# Mutating a minibinder against a bacterial AIG2-like protein

Target sequence: MKQYYLAYGSNLNLRQMEWRCPTAKAVGTAVIKDYELLFKGSKTGAYLTIEPKVGAEVPVAVWSVEPADEQRLDVYEGYPAFYYKAELDLPVRYFSGKTVARTAFVYIMHEERPLGLPSGSYVRTCLEGYRNFGFDESILLTALDNSRRVANESG

Starting binder sequence: RDARAEFMRILRELMERFRDNRRFQRHLRSILDNGDDDEDSPDYGHQLQDLPDASSPENREMLQRLLNAFVRYRIARRRELQ

Backbone model:
Amino acid sequence: MKQYYLAYGSNLNLRQMEWRCPTAKAVGTAVIKDYELLFKGSKTGAYLTIEPKVGAEVPVAVWSVEPADEQRLDVYEGYPAFYYKAELDLPVRYFSGKTVARTAFVYIMHEERPLGLPSGSYVRTCLEGYRNFGFDESILLTALDNSRRVANESG
Amino acid sequence: RDARAEFMRILRELMERFRDNRRFQRHLRSILDNGDDDEDSPDYGHQLQDLPDASSPENREMLQRLLNAFVRYRIARRRELQ
Repeated sequence: MKQYYLAYGSNLNLRQMEWRCPTAKAVGTAVIKDYELLFKGSKTGAYLTIEPKVGAEVPVAVWSVEPADEQRLDVYEGYPAFYYKAELDLPVRYFSGKTVARTAFVYIMHEERPLGLPSGSYVRTCLEGYRNFGFDESILLTALDNSRRVANESG
Repeated sequence: RDARAEFMRILRELMERFRDNRRFQRHLRSILDNGDDDEDSPDYGHQLQDLPDASSPENREMLQRLLNAFVRYRIARRRELQ
């Protein structure tokens, strides 16, 4: 009935998740290994995604979500047209102190989307989310720098 | 059901309430103009997250109402397009 959802972007922001998914609860954190964080997008904006990269890691919040929360997330993420879903098995560090292996789902943007530069407001929302969970903010800033560099080179 | 009508009503209410905020007005108008086709604006939900900071309780409530109406509208629309 309940499922576990991995957030690596704006849904790290506790204030935003309260609005989007009122019955969702943050239960802990995890690390997605061998993925890198990227800003990619569409004609109207750029948003975070993850793609395979050996040696990289992406920190995530783990949310316990109800079926209605997932329906809301699907709408906000533009599933399946903008993001698709994948399932991962990974160790979850619960706030209670336990680490337990869980199956969780994560949204991943379709890889053909181009790199892009996000709005300042979106970056601020994500950065506040990083602060909410105590994540290393340099991971987010590196993703921004990488997108800037790659976007300029692919021009 | 009139989920689209309710979404449009709440969206217009927000446009009126924030009529002096030109960036917010442009954002909402873009939502109005692009809202019916997932293929044309698949990031529509993400665009809603760029709305002005909801620092007051009233603004948070209004944005929550918009988000709820958006969800109902898009779920209903998805069922119609099956």

The target is a bacterial gamma-glutamylcyclotransferase AIG2-like domain-containing protein, and the binder is an 82-residue helical miniprotein. The target site includes helical residues Gln16, Trp19 and Arg20, a helical stretch from Gln71 to Glu77, strand residues Tyr47 and Tyr83, and loops bearing Thr44, Tyr79 and Phe82.

All structures and binding effects here are computed, not measured. Each variant is built from and compared with the best binder so far, the incumbent. The first incumbent is the starting design, which has no reliable placement on the target.

## Val71→Ala + Arg78→Leu

Both mutations lie in binder helix 4, whose starting contacts are unknown. Predicted affinity decreases relative to the incumbent. The variant also lacks a reliable pose, so contacts cannot explain the loss.

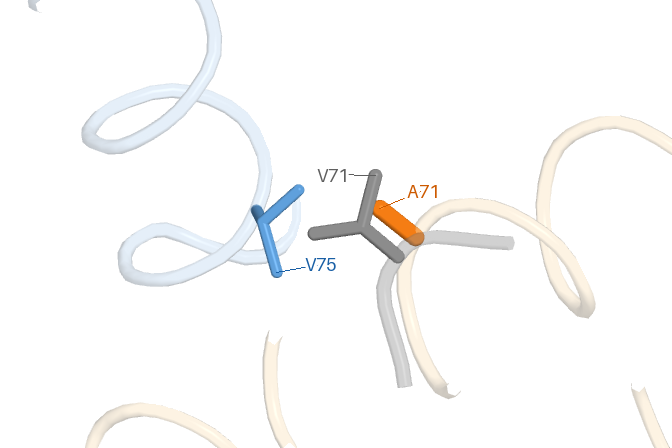
Val71→Ala near target Val75, with the old binder laid onto the new pose (old side chain gray, new orange, target residues blue). These views use one predicted model apiece and draw its polar contacts as dashes; a bond that most other predictions lack is treated as absent in the text.

## Gly45→Ala + Phe70→Arg + Ile75→Pro

Gly45 sits in binder helix 3 and the others in helix 4, again without known partners. The computed verdict for binding is impairment. No dependable pose emerges, though proline, lacking a backbone NH, may disturb helix 4.

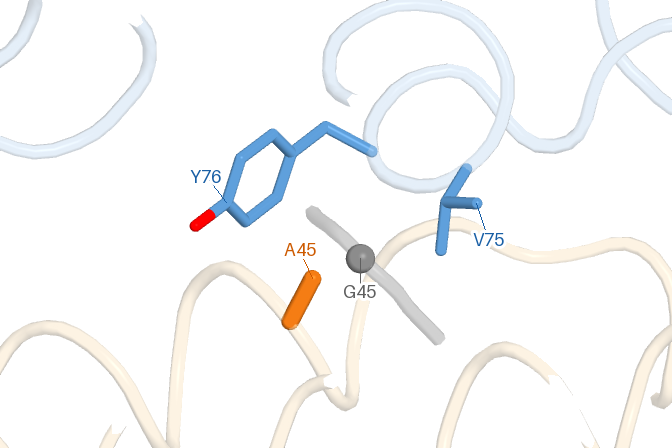
Gly45→Ala near target Val75 and Tyr76.

## Asp43→Asn + Leu63→Phe + Phe70→Tyr

A binder loop loses a charge, while helix 4 gains a ring and a hydroxyl; the old contacts are unknown. These mutations make predicted binding stronger, giving a new incumbent.

Phe63 rests against target Trp19, Tyr70 meets target Val75, and Asn43 grazes target Tyr47 and Tyr76. Aromatic packing plausibly helps settle the binder, but the three contributions cannot be separated.

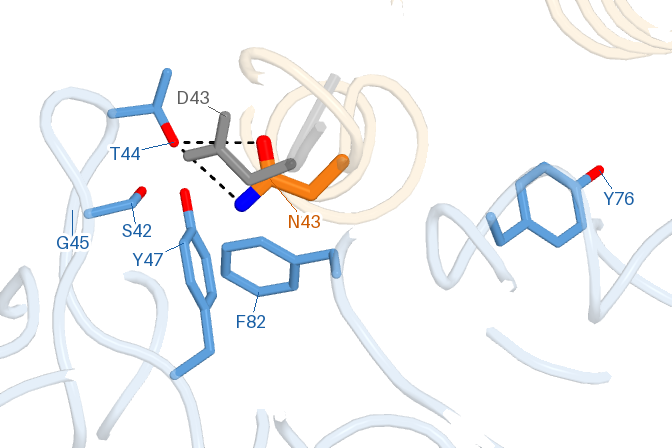
Asp43→Asn among target Thr44, Tyr47, Tyr76 and Phe82.

## Pro42→Asn + Tyr70→Val

Binder loop residue Pro42 lies against target Phe82, and Tyr70 against target Val75. Predicted affinity falls sharply, and the pose becomes uncertain. Losing proline's rigidity, tyrosine's broad surface or both could be responsible.

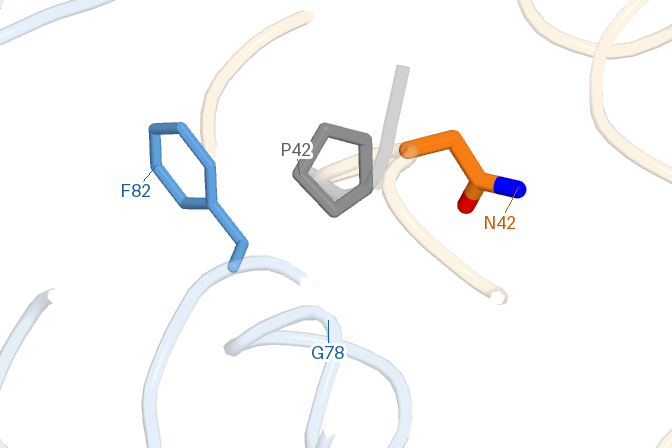
Pro42→Asn beside target Gly78 and Phe82.

## Phe63→Tyr + Val71→Leu

In helix 4, Phe63 contacts target Trp19, while Val71 nestles among target Arg72, Val75 and Tyr76. With both replaced, the modelled verdict is severe impairment. No reliable pose remains; leucine may fit poorly in valine's space, or the added hydroxyl may be costly to bury.

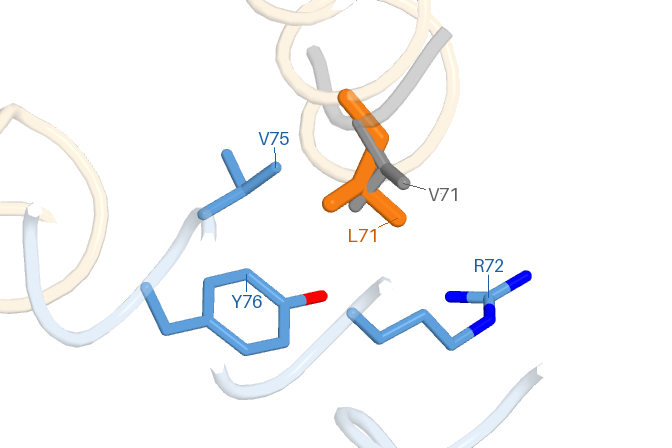
Val71→Leu with target Arg72, Val75 and Tyr76.

## Arg60→Met + Tyr70→Phe + Arg78→Trp

Along helix 4, Arg60 leans on target Trp19, Tyr70 covers target Val75, and Arg78 skims target Asp74, Val75 and Tyr79. The mutations make predicted binding much weaker. All three increase hydrophobicity, but without a trustworthy pose the cause stays open.

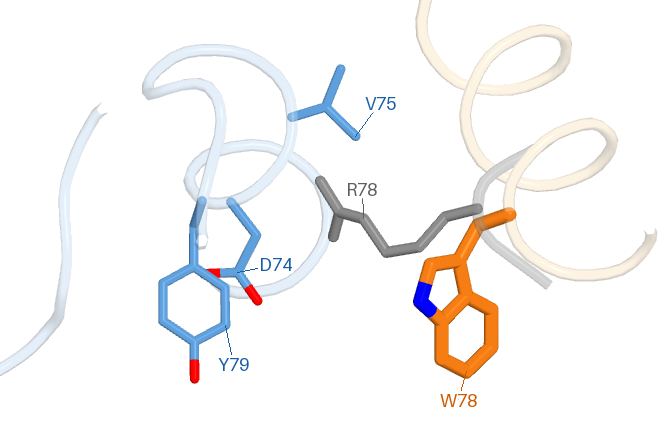
Arg78→Trp near target Asp74, Val75 and Tyr79.

## Asp50→Glu + Arg78→Ser

Asp50 in helix 3 has no consistent partner, and Arg78 meets the target only lightly. Computed affinity decreases, and the binder cannot be placed reliably. Those sparse contacts do not explain the result.

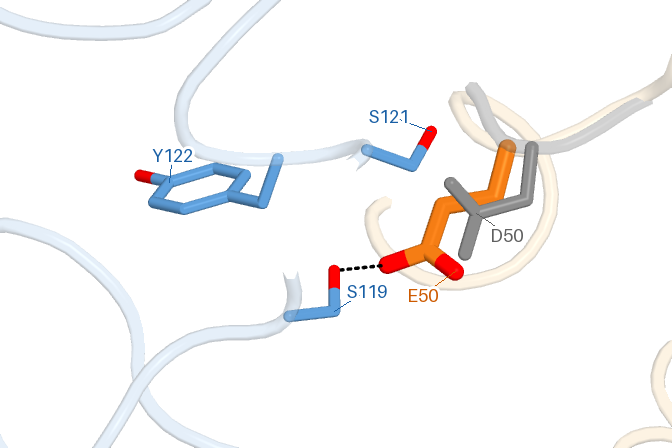
Asp50→Glu near target Ser119, Ser121 and Tyr122.

## Asp40→Ser + Arg74→Gln

Binder loop residue Asp40 makes no lasting contact, while Arg74 in helix 4 lies against target Val75. The predicted verdict is impairment, with no settled pose. Arginine's long side chain may cover that valine better than glutamine can.

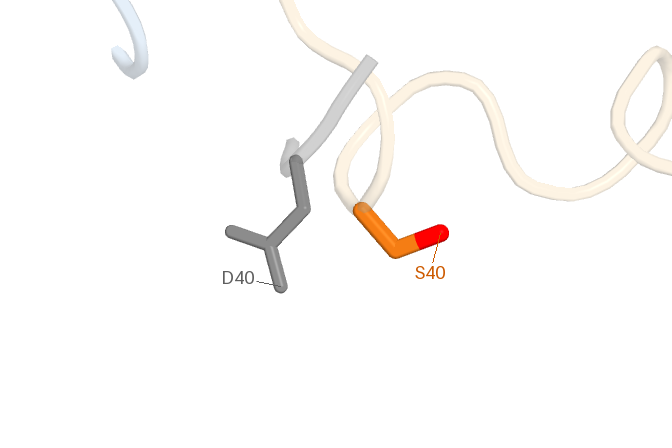
Asp40→Ser, with no target residue close enough to draw.

## Ala54→Glu + Phe63→Ile

Ala54 in helix 3 and Phe63 in helix 4 both touch target Trp19. Replacing them makes modelled binding weaker and leaves the pose unresolved. A carboxylate beside the indole, or the loss of an aromatic partner, may be unfavorable.

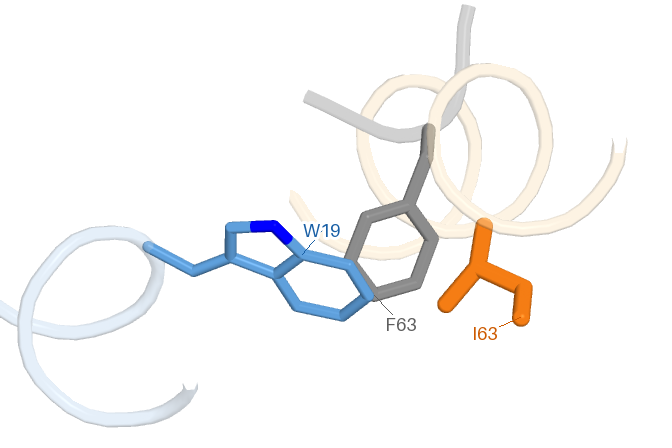
Phe63→Ile beside target Trp19.

## Asn68→His + Ile75→Leu

In helix 4, Asn68 hydrogen-bonds to target Arg72, and Ile75 brushes target Val75. Predicted affinity drops below the incumbent's. The new contacts are uncertain, but histidine may fail to reproduce the amide's hydrogen-bond geometry.

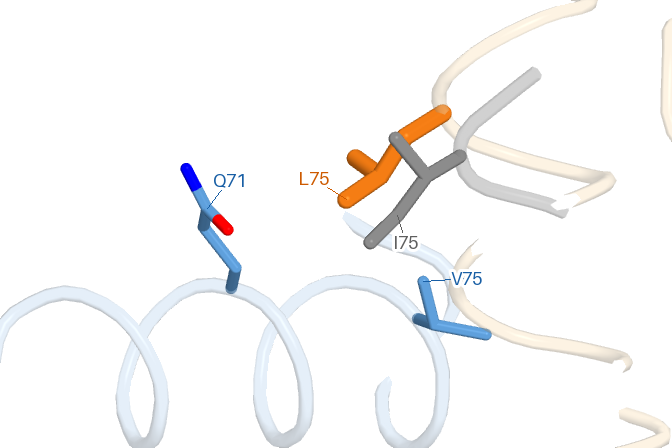
Ile75→Leu near target Gln71 and Val75.

## Gln49→Ala + Pro52→Val

In helix 3, Gln49 just reaches target Gln16, and Pro52 has no regular partner. The computed verdict is improvement, and this variant becomes the incumbent.

Ala49 only grazes target Arg20 and Val52 makes no stable contact, yet the binder repositions. His46 now meets target Tyr83, and Asp50 contacts and hydrogen-bonds to target Tyr47, while binder Arg60, Phe63 and Leu67 leave target Trp19. Removing proline and adding alanine may regularize helix 3, helping indirectly.

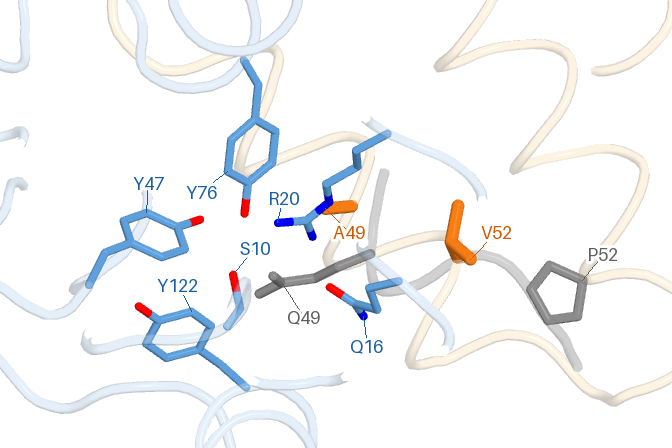
Gln49→Ala + Pro52→Val with target Gln16, Arg20, Tyr47 and Tyr76.

## Asp40→Tyr + Leu67→Tyr

Neither Asp40 in the loop nor Leu67 in helix 4 consistently touches the target now. The tyrosines make predicted binding stronger, and both are carried forward.

Tyr67 fits against target Trp19, Arg20 and Tyr76, whereas Tyr40 merely brushes target Lys43. Elsewhere, Ser41 hydrogen-bonds to target Thr44, Asn43 meets target Tyr47 and Val52 reaches target Trp19, although some contacts disappear, including the bond from Arg79 to target Gln71. Tyr67 seems the likelier contributor, since its ring suits aromatic and arginine neighbors, but it is not tested alone.

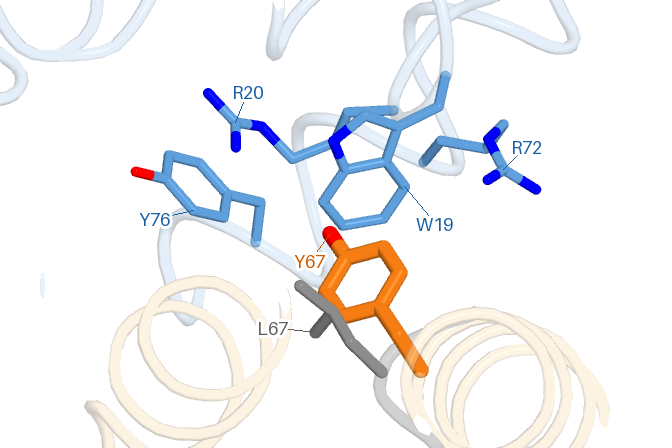
Leu67→Tyr among target Trp19, Arg20, Arg72 and Tyr76.

## His46→Lys + Gln47→Thr + Tyr67→Phe

His46 in helix 3 sits among target Tyr47, Tyr76 and Tyr83, hydrogen-bonding to target Glu77 and the Tyr76 backbone. Gln47 skims target Thr44 and Tyr47, and Tyr67 spans target Trp19, Arg20 and Tyr76. Following these mutations, expected affinity decreases.

Lys46 forms a salt bridge with target Glu77 but loses target Tyr83 and the backbone bond. Thr47 has no steady partner, and Phe67 loses target Tyr76. The charge pair apparently cannot offset these losses.

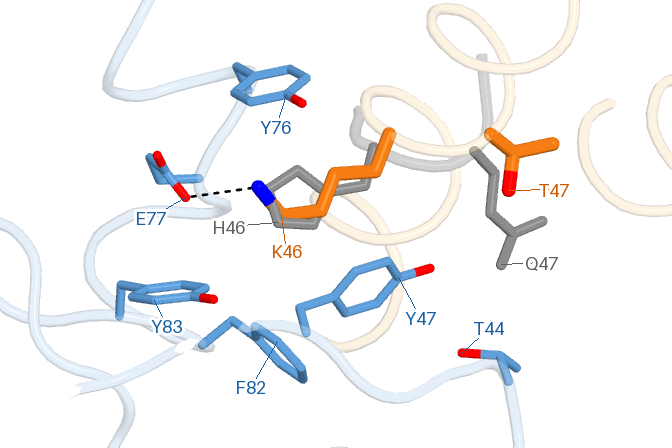
His46→Lys + Gln47→Thr with target Thr44, Tyr47, Tyr76, Glu77 and Tyr83.

## Tyr67→Val + Arg74→Val

Tyr67 bridges target Trp19, Arg20 and Tyr76, while Arg74 covers target Val75. If both become valine, the predicted verdict is severe impairment.

Val67 loses target Arg20, Val74 retains its partner, and binder Ser41 and Asn43 lose hydrogen bonds to target Thr44. Short, branched valines probably bury less surface and may also destabilize helix 4.

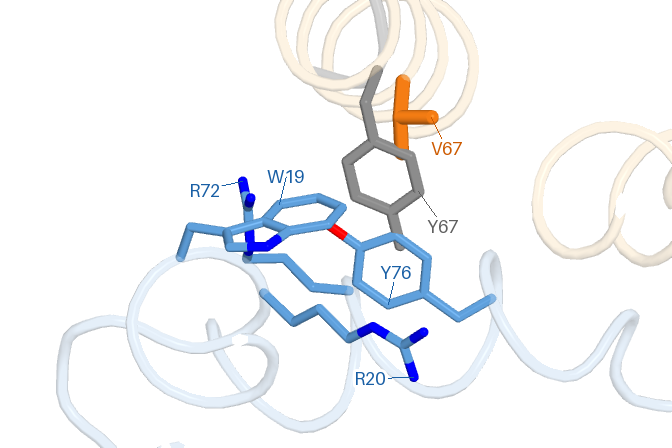
Tyr67→Val among target Trp19, Arg20, Arg72 and Tyr76.

## His46→Phe + Ile75→Val

His46 is hydrogen-bonded within the target's tyrosine cluster, and Ile75 now rests on target Gln71. The mutations make computed binding weaker.

Binder Val75 keeps that contact, but the pose moves, leaving Phe46 against target Tyr47, Ser121 and Tyr122 without histidine's hydrogen bonds. This suggests that a ring alone is insufficient at position 46.

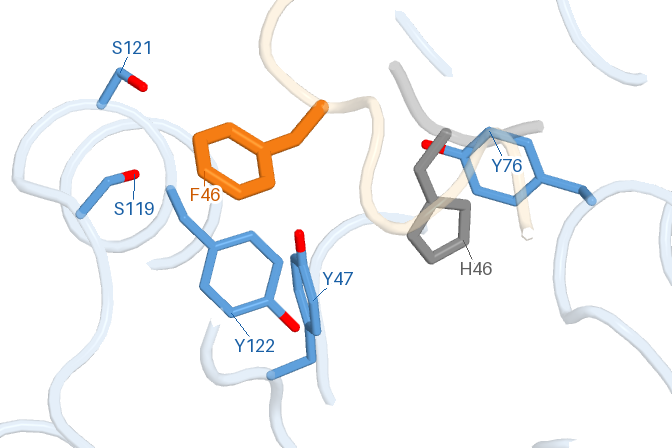
His46→Phe near target Tyr47, Tyr76, Ser121 and Tyr122, with the old binder laid onto the new pose.

## Pro42→Phe + His46→Glu + Arg79→Ser

Pro42 contacts target Ala81 and Phe82, His46 engages target Glu77 and the tyrosines, and Arg79 in helix 4 grazes target Gln71. Predicted affinity decreases relative to the incumbent.

In a shifted pose, Phe42 takes over the tyrosine cluster, Glu46 hydrogen-bonds to target Ser10 and Tyr76, and Ser79 has no lasting contact. The loop's bonds to target Thr44 vanish. Repulsion between Glu46 and target Glu77 may contribute to the rearrangement.

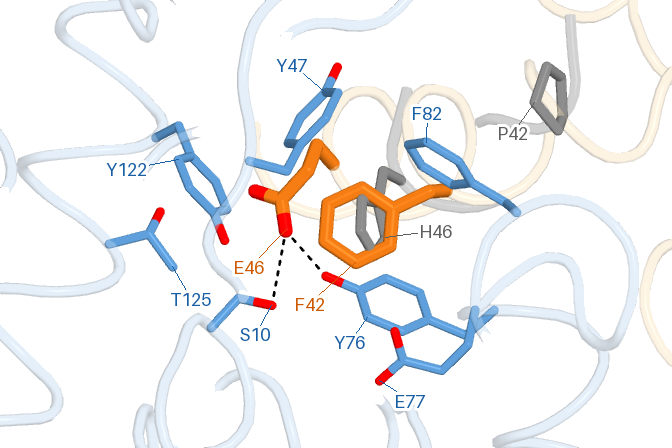
His46→Glu + Pro42→Phe with target Ser10, Tyr47, Tyr76, Glu77 and Phe82.

## Asp53→Val + Gln64→Lys

Asp53 in helix 3 forms a salt bridge with target Arg15 and both touches and hydrogen-bonds to target Gln16. Gln64 in helix 4 lies against target Trp19. The modelled verdict is improvement, giving a new incumbent.

Val53 still contacts target Gln16, without the polar bonds, and Lys64 stays against target Trp19. Lysine may offer a cation–π interaction, and the aspartate's bonds may scarcely have repaid the cost of shedding water.

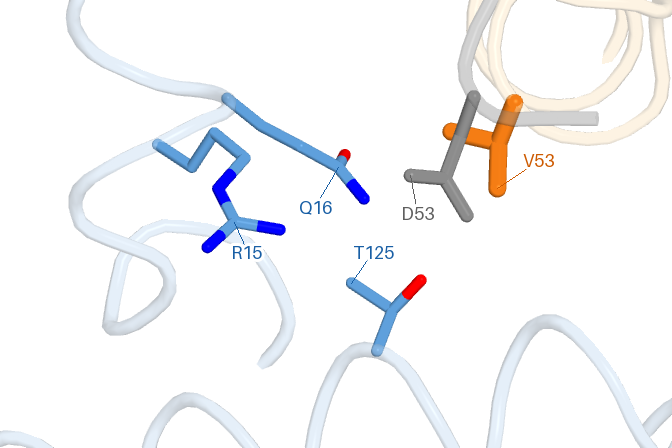
Asp53→Val near target Arg15, Gln16 and Thr125.

## The final design and what the target wants

This last incumbent is the best overall, with a confidently modelled interface and far better predicted binding than the start. It carries Asp40→Tyr + Asp43→Asn + Gln49→Ala + Pro52→Val + Asp53→Val + Leu63→Phe + Gln64→Lys + Leu67→Tyr + Phe70→Tyr.

Final binder sequence: RDARAEFMRILRELMERFRDNRRFQRHLRSILDNGDDDEYSPNYGHQLADLVVASSPENREMFKRLYNAYVRYRIARRRELQ

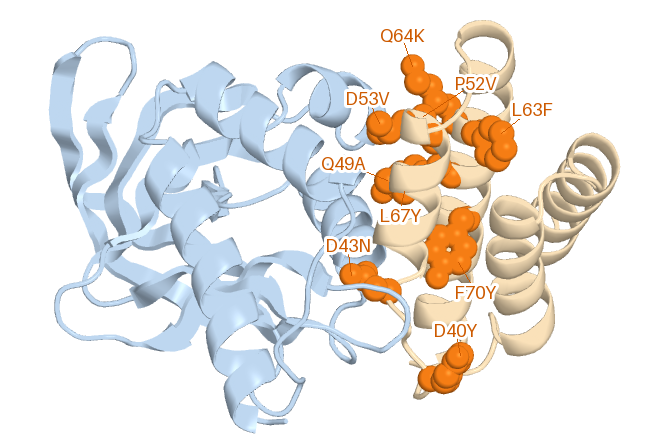
The final complex, with the target pale blue, the binder pale orange and side chains that differ from the start as orange spheres.

The predictions favor an interface built from two helices and a loop. In helix 3, position 46 suits a ring that can hydrogen-bond, as histidine does with target Glu77 amid target Tyr47, Tyr76 and Tyr83. Compact nonpolar residues at 49, 52 and 53 meet target Tyr76, Trp19 and Gln16, respectively. Neutral amides serve nearby: Asn43 against target Tyr47 and Phe82, and Gln47 bonded to target Thr44.

In helix 4, they favor Tyr67 and Lys64 around target Trp19, Asn68 bonded to target Arg72, and Tyr70, Val71 and Arg74 around target Val75. Ile75 rests on target Gln71, and Arg78 bonds to the backbone of target Tyr79.

Because mutations come in groups, each preference is an inference. On that basis, the predictions discourage replacing His46 or the loop's Pro42, shrinking positions 67, 70 or 74 to valine, and placing proline within the contacting helices.